# Mutational analysis of an antibody Fv designed against a glutaredoxin

The target is a glutaredoxin from Alteromonadales, a member of a family of small thiol-disulfide redox proteins. The site lies in its C-terminal portion, where a pair of strands is flanked by helices and short loops.

Target sequence: MKLIRFLLGKLILLANAVFKPKKISRSLDAQQQIDKATAALTLFQYPACPFCVKVRRQMYRQQLNIRLENAKQANVAATLTEQGGKLQVPCLRIEQGGQEQWLYESGDIIKYLQQHYA

Starting Fv: VH: EVQLVQSGAELKKPGESLKISCKASGYNFSFGSIVWVRQMPGEGLEWMGSILVLIDTIRYSLSFEGRVTFSVDKSTTTAYLQWSSLKVSDSAIYYCARRSARPGMPSKLDPWGQGTLVTVSS VL: DIVMTQSPSSLSASVGDRVTITCRASQSIGNYLNWYQQKPGKAPKVLIYAASNLQSGIPSRFSGSGSGSHFTLTISSLQPEDFATYYCQESDSTYPWTFGQGTKVEIK

Computed backbone of the complex, before any changes:
């Protein structure tokens, strides 16, 4: 089963690379403002996870340069478990004013990105 | 400190609409959820549902879906519970409570509002 | 849906008594269980969260134990202010939240 999972992961990554969604464009100044606004966001993810790919595709559509953390790395997995409470990806951490919101579920994450960053 | 302050008691007739409020203060209202709980006279606590404030995602208990509406106003940091047509069986105390912004962790309801008594009688 | 069953439904006890209230979940919920106290005319307040963690400001005579599907709340030496109704509540993020039916603790 590990070989099948490995091959499916490679196919997902290949399809994502070949079939990029349509993206918006912004002026340089508008993009800098969005990049500043999203600096407090971190997406915990696995590169080949289909739900994580779905979120990254939405980030590409909206041209959001959100920091990605690979939860396959032990230190990132520990952070996600200890601070988020559950080792589950995708997960978006939103920091504001010394407080944090953690969103599990790709649908909720995409809804947040659509509502707050056009 | 962190507080949830609810609107005052209501005396209504069957068929009337009602919207009660839960004003939050002392924390970032957009982070976390507001949970609604019903307590019928002489009975225990009933989870009605919740609203994840940041993105307005609502989850209703099956018993309450279609019977009530949750909403929030982020500019006034206020959550609302609303009926379009009250019944005598809606007579109860209604509480709001806060759930943390870390839903992956075991979480508690803290704080609670003081409760809103709703009396529906002909 | 998870069914939370408390026992007993009510009890009478004297000041100084050791009181134990149990809560059973219809399926395993790990340590995703809270205990609340409610006095007449007042909102509930949290006593214990995550099965065994004492909420800040709650007296140490209150303790919680258990995991999986069987949980207990213990009051080691009942005080006059402890006469109230106690509720367990599952807090698993995966399931609808439910409360136990409550346990009323009355003065004997």
């Amino acid at each position: 089963m590990k070989l099948i999972r490995f091959l499916l992961g490679k196919l997902i990554l290949l399809a994502n690379a070949v079939f990029k969604p349509k993206k918006i464009s912004r002026s340089l100044d508008a993009q800098q403002q969005i990049d500043k606004a999203t600096a407090a966001l971190t997406l915990f993810q696995y590169p080949a996870c289909p739900f994580c790919v779905k979120v990254r595709r939405q980030m590409y559509r909206q041209q959001l340069n959100i920091r990605l953390e690979n939860a396959k790395q032990a230190n990132v997995a520990a952070t996600l478990t200890e601070q988020g409470g559950k080792l589950q990806v995708p997960c978006l951490r939103i920091e504001q004013g010394g407080q944090e919101q953690w969103l599990y579920e790709s649908g909720d994450i995409i809804k947040y990105l659509q509502q707050h960053y056009a | 400190e962190v507080q949830l302050v609810q609107s005052g008691a209501e005396l209504k007739k069957p068929g009337e609409s009602l919207k009660i409020s839960c004003k939050a203060s002392g924390y970032n209202f957009s982070f976390g959820s507001i949970v609604w709980v019903r307590q019928m006279p002489g009975e225990g606590l009933e989870w009605m549902g919740s609203i994840l404030v940041l993105i307005d995602t609502i989850r209703y208990s099956l018993s309450f879906e279609g019977r009530v509406t949750f909403s929030v106003d982020k500019s006034t940091t206020t959550a609302y519970l609303q009926w379009s047509s009250l019944k005598v069986s809606d007579s109860a105390i209604y509480y709001c409570a806060r759930r943390s912004a870390r839903p992956g962790m075991p979480s508690k309801l803290d704080p609670w509002g003081q409760g809103t008594l709703v009396t529906v009688s002909s | 849906d998870i069914v939370m069953t408390q026992s007993p439904s009510s009890l009478s006890a004297s000041v100084g008594d050791r009181v134990t209230i149990t809560c059973r979940a219809s399926q395993s919920i790990g340590n995703y269980l809270n205990w609340y106290q409610q006095k007449p005319g007042k909102a509930p307040k949290v006593l214990i969260y995550a099965a065994s963690n004492l909420q800040s400001g709650i007296p140490s005579r209150f303790s919680g134990s258990g995991s999986g599907s069987h949980f207990t709340l213990t009051i080691s030496s009942l005080q006059p202010e402890d006469f109230a109704t106690y509720y367990c509540q599952e807090s698993d993020s995966t399931y609808p939240w439910t409360f136990g039916q409550g346990t009323k603790v009355e003065i004997k």

Numbering is sequential along each chain rather than by an antibody scheme. All structures, and all gains, losses and neutral effects, come from computation rather than measurement.

Initially, CDR-H1 lies against the target's strands, CDR-H2 meets the helix bearing Tyr112, CDR-H3 reaches around Trp102, and CDR-L3 contacts Lys86. Each mutant is compared with the parent sequence, the best design so far, and its mutations are kept only if it improves on that parent.

## Heavy-chain P106R

According to the prediction, P106R makes the binder better at holding the target. The CDR-H3 proline has no stable contact, whereas arginine hydrogen-bonds to the backbone of target Glu82. Heavy-chain Met105 also forms a backbone hydrogen bond with target Gly85, and light-chain Asp92 a salt bridge with target Lys86. A long donor side chain and a less constrained loop may both contribute. P106R enters the parent sequence.

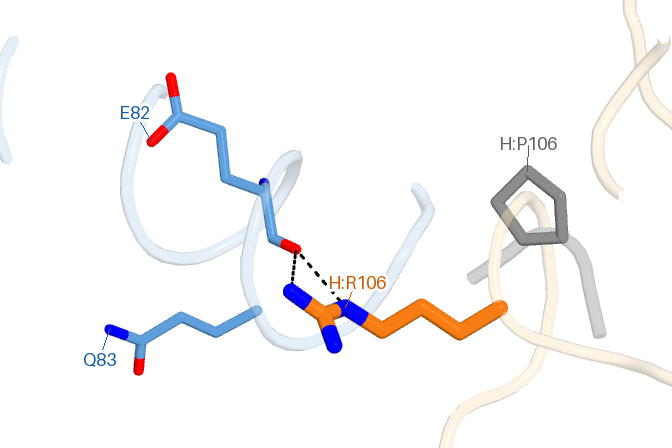
Heavy-chain P106R near target Glu82 and Gln83, with the old binder overlaid on the new pose (old side chain gray, new orange, target residues blue). The close-ups each come from a single predicted structure, whose polar contacts are dashed; a bond that most other predictions lack is treated as absent in the text.

## Heavy-chain A101Y

The A101Y change is predicted to hurt binding severely. Alanine sits against target Gln101 and uses its backbone to hydrogen-bond with Gln101 and Trp102. Tyrosine keeps only the packing, while neighboring heavy-chain Arg102 loses its hold on target Glu100 and Trp102. The ring probably keeps CDR-H3 from approaching the strand closely.

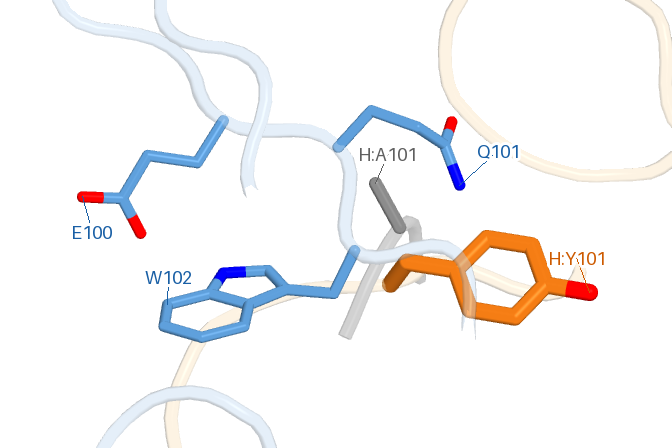
Heavy-chain A101Y beside target Glu100, Gln101 and Trp102.

## Heavy-chain N28Y and L54I

Together, N28Y and L54I have a beneficial predicted effect on affinity. In CDR-H1, Asn28 only grazes target Gln96 and Gln99; tyrosine lies against Gln96, hydrogen-bonds to it, and makes a backbone hydrogen bond to Gln99. In CDR-H2, Ile54 contacts target Gln101 and Tyr112 as leucine does. Position 28 changes more visibly, but the credit cannot be divided. Both mutations are carried forward.

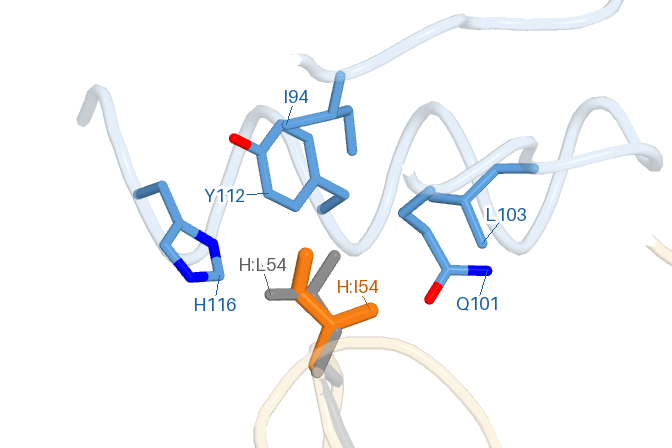
Heavy-chain L54I among target Ile94, Gln101, Leu103, Tyr112 and His116.

## Heavy-chain Y28L and R59G

With Y28L and R59G, the binder is predicted to hold the target less well. Leu28 still rests against target Gln96 but cannot supply tyrosine's hydrogen bond to it. Glycine at CDR-H2 position 59 removes a salt bridge to target Asp108. Either loss could be responsible.

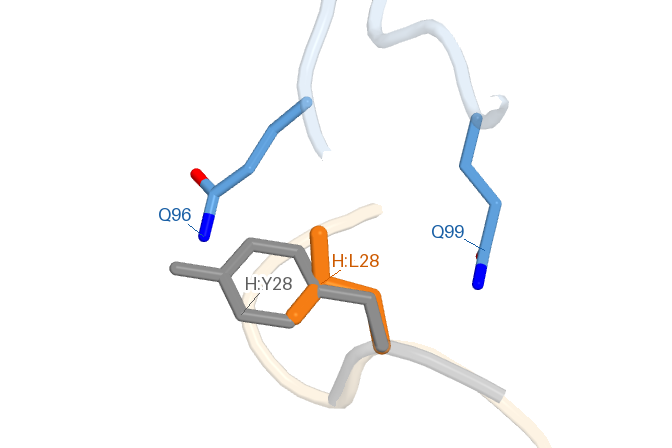
Heavy-chain Y28L beside target Gln96 and Gln99.

## Heavy-chain Y28V

The Y28V change is neutral for modelled binding. Valine also gives up the hydrogen bond to target Gln96, yet it contacts Gln96 and Gln99 and keeps the backbone bond to Gln99. Tyrosine's hydroxyl thus seems dispensable, which casts suspicion on R59G in the preceding mutant without proving the case.

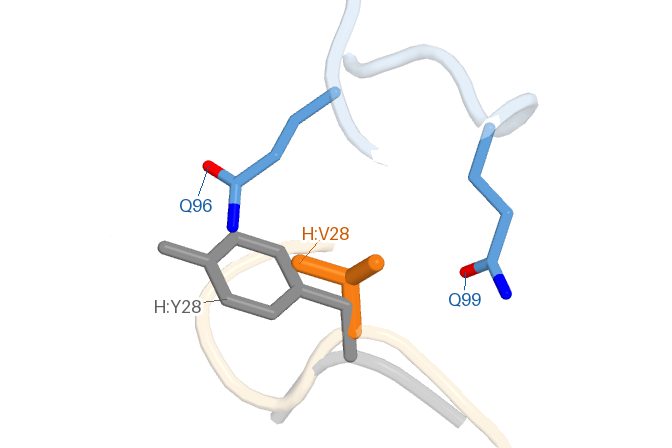
Heavy-chain Y28V beside target Gln96 and Gln99.

## Heavy-chain I55V

No effect on affinity is expected from I55V. This CDR-H2 isoleucine covers target Asp108, Lys111, Tyr112 and Gln115. The shorter valine no longer reaches Gln115, and its backbone hydrogen bond moves from there to Lys111, while heavy-chain Thr57 switches from target Lys111 to Asp108. The helix apparently offers alternative partners of similar value.

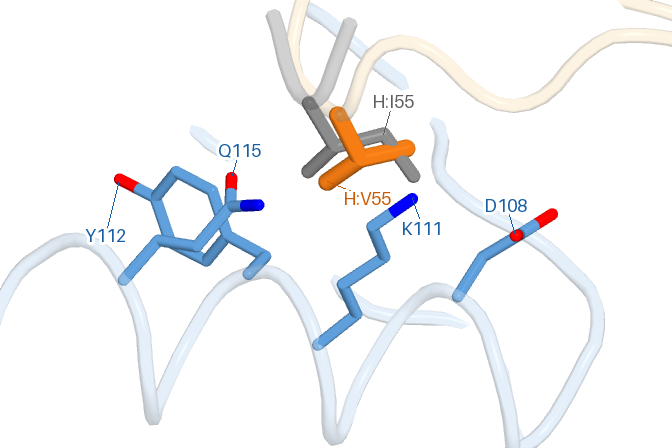
Heavy-chain I55V against target Asp108, Lys111, Tyr112 and Gln115.

## Heavy-chain I54V and light-chain D92L

According to the prediction, I54V with D92L weakens the binder's hold. Heavy-chain Val54 retains the contacts with target Gln101 and Tyr112, and light-chain residue 92 only brushes target Lys86 in either model. Heavy-chain Tyr28 loses its backbone bond to target Gln99. Reduced nonpolar bulk or the loss of a negative charge near lysine could matter, but the contacts leave the cause unclear.

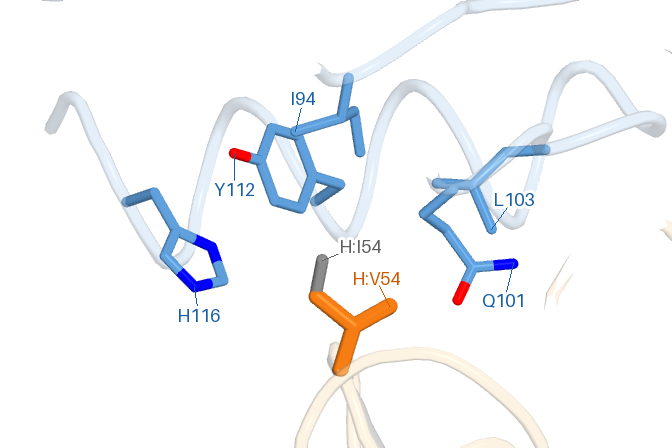
Heavy-chain I54V among target Ile94, Gln101, Leu103, Tyr112 and His116.

## Heavy-chain A101L

The A101L change greatly hurts computed binding. Leucine loses alanine's backbone hydrogen bonds and merely skims target Gly84, Gln101 and Trp102. The salt bridge from heavy-chain Arg102 to target Glu100 disappears again. Since aliphatic and aromatic replacements behave alike, size is the likely problem.

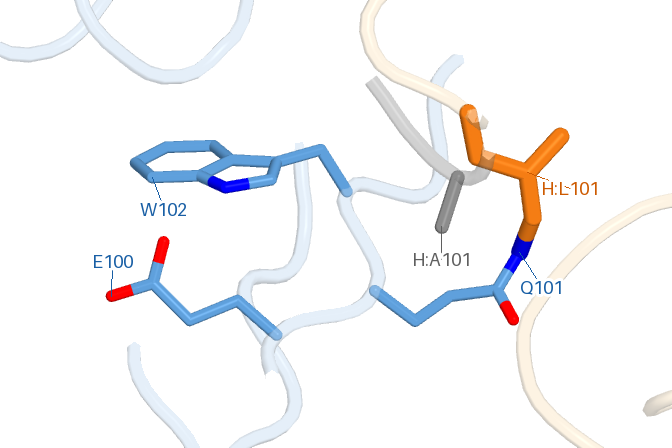
Heavy-chain A101L beside target Glu100, Gln101 and Trp102.

## Heavy-chain D56E

D56E has no expected effect on affinity. The CDR-H2 aspartate is only marginally in touch with target Lys111, and glutamate finds no lasting partner. Lengthening this peripheral side chain preserves its charge and adds no interaction.

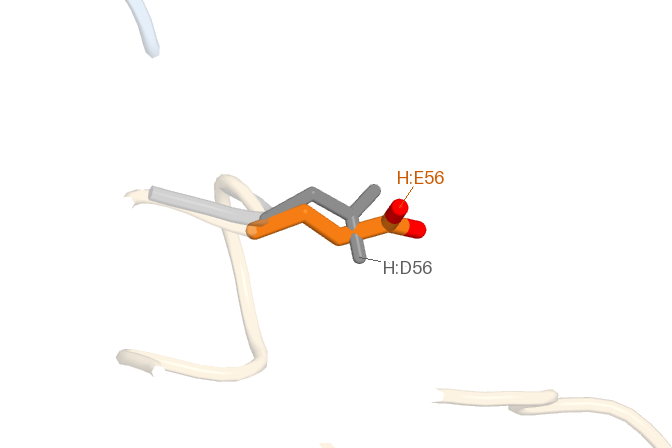
Heavy-chain D56E, with no target residue near enough to be drawn.

## Heavy-chain P103G

In the prediction, P103G makes the binder better at holding the target. Proline leans on target Tyr104; glycine gives this up and forms a backbone-to-backbone hydrogen bond with target Gly84. Heavy-chain Arg102, Met105 and Arg106 gain contacts with target Gln83, Thr81 and Gly85, respectively. Glycine's flexibility and its amide hydrogen, which proline lacks, plausibly let CDR-H3 settle closer. P103G joins the parent sequence.

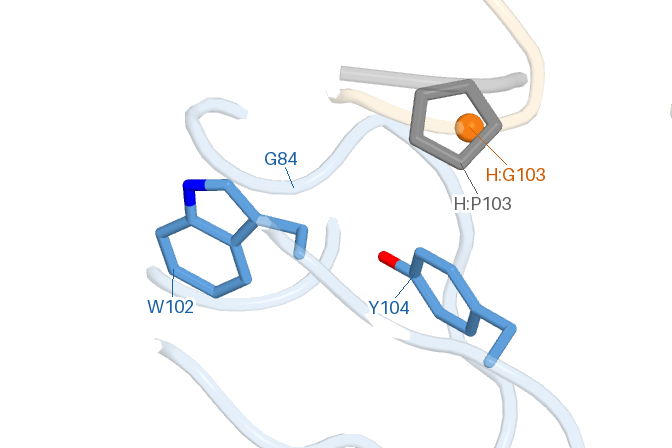
Heavy-chain P103G near target Gly84, Trp102 and Tyr104.

## Heavy-chain R106Y

The R106Y change is predicted to be neutral for binding. Like arginine, tyrosine hydrogen-bonds to the backbone of target Glu82 and rests on Gly85, and it also covers Gly84. Although heavy-chain Arg102 loses its salt bridge to target Glu100, heavy-chain Ala101 regains a backbone bond to target Gln101. Reach and hydrogen bonding seem to matter more here than positive charge.

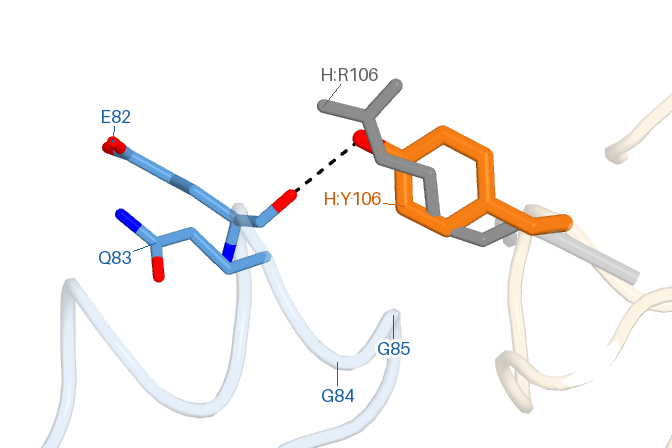
Heavy-chain R106Y along target Glu82, Gln83, Gly84 and Gly85.

## Heavy-chain G104Q

The computed effect of G104Q on affinity is detrimental. The CDR-H3 glycine lightly touches target Gly85 and Lys86, and glutamine adds no firm contact. Elsewhere, heavy-chain Met105 leaves target Thr81, and heavy-chain Ile55 loses its backbone bond to target Gln115. Glycine may permit a loop shape that glutamine disfavors.

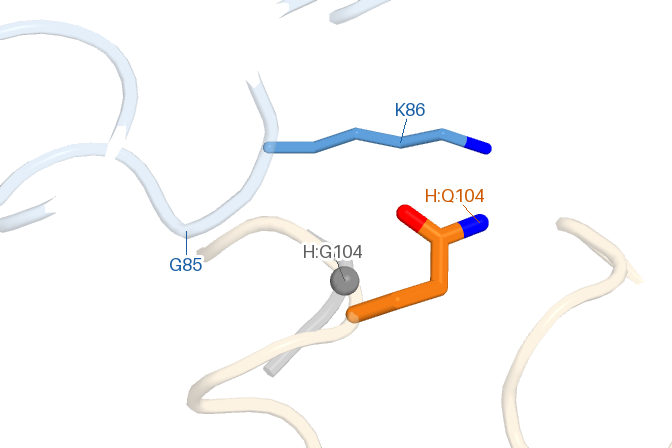
Heavy-chain G104Q near target Gly85 and Lys86.

## Light-chain T94D

According to the prediction, T94D leaves the binder no better or worse at holding the target. The CDR-L3 threonine just reaches target Lys86 and Glu105, and aspartate engages neither consistently. With both charges nearby, attraction and repulsion may offset each other.

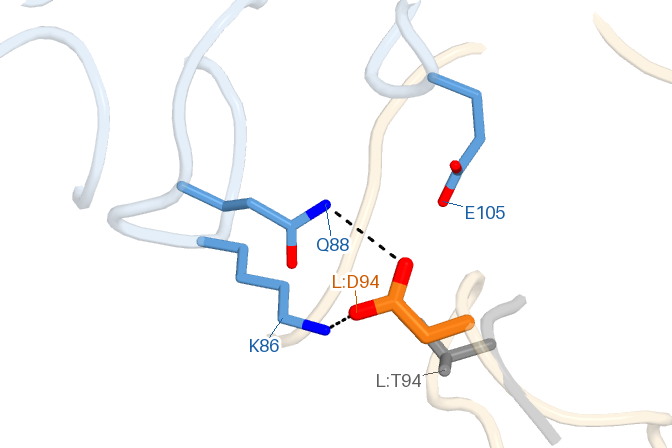
Light-chain T94D near target Lys86, Gln88 and Glu105.

## Heavy-chain Y28E

The Y28E change is expected to be neutral for binding. Glutamate replaces tyrosine's packing against target Gln96 with a hydrogen bond, and the backbone bond to target Gln99 persists. This position appears to accept either polar or nonpolar contact.

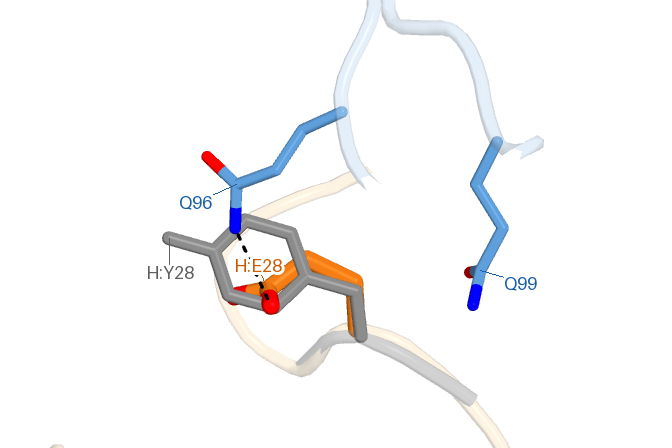
Heavy-chain Y28E beside target Gln96 and Gln99.

## Heavy-chain R102L

R102L has a strongly detrimental predicted effect on affinity. Arginine lies against target Trp102, forms a salt bridge with Glu100 and hydrogen-bonds to the Gln83 backbone. Leucine preserves only the tryptophan contact. The guanidinium group, spanning the target's strand and neighboring helix, probably supplies what nonpolar packing cannot.

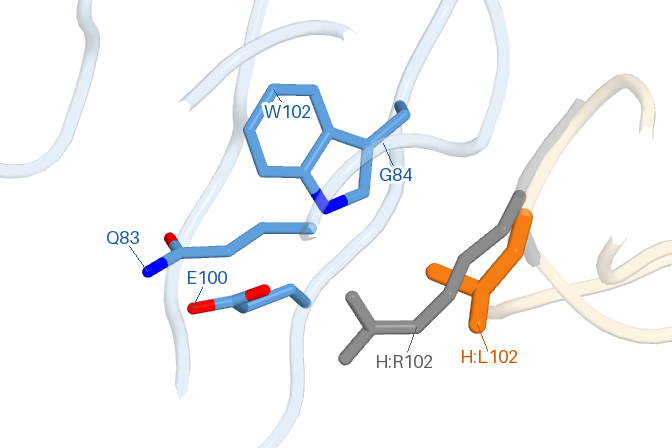
Heavy-chain R102L among target Gln83, Gly84, Glu100 and Trp102.

## The resulting design and what the target favors

The best design carries heavy-chain N28Y, L54I, P103G and P106R. It is predicted to bind far better than the starting Fv, with a confidently modelled interface.

Final Fv: VH: EVQLVQSGAELKKPGESLKISCKASGYYFSFGSIVWVRQMPGEGLEWMGSILVIIDTIRYSLSFEGRVTFSVDKSTTTAYLQWSSLKVSDSAIYYCARRSARGGMRSKLDPWGQGTLVTVSS VL: DIVMTQSPSSLSASVGDRVTITCRASQSIGNYLNWYQQKPGKAPKVLIYAASNLQSGIPSRFSGSGSGSHFTLTISSLQPEDFATYYCQESDSTYPWTFGQGTKVEIK

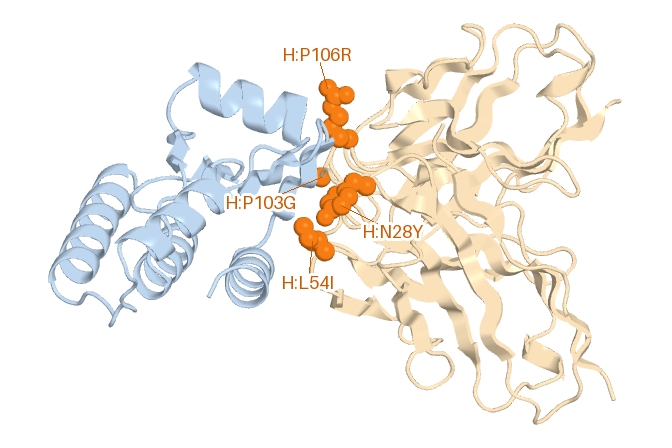
The final complex, with the target pale blue, the binder pale orange and side chains that differ from the start as orange spheres.

The predictions favor a CDR-H3 that approaches the target's backbone closely. In the heavy chain, this means a small alanine at 101 beside target Trp102, arginine at 102 facing target Glu100 and Gln83, glycines at 103 and 104, and a long hydrogen-bond donor, arginine or tyrosine, at 106 for target Glu82.

The surrounding contacts are more tolerant. Heavy-chain position 28 accepts tyrosine, valine or glutamate beside target Gln96, while heavy-chain Phe31, never varied, covers the adjacent strands. Aliphatic residues at heavy-chain 54 and 55 suit the helix around target Tyr112. Heavy-chain Ile54 and Arg59 and light-chain Asp92 are reasonable to retain, although they were changed only in paired mutations.

The predictions argue most strongly against bulk at heavy-chain 101 and a nonpolar replacement for heavy-chain Arg102. They also disfavor proline at heavy-chain 103 or 106 and glutamine at 104, and show no benefit from the acidic substitutions tried at the periphery.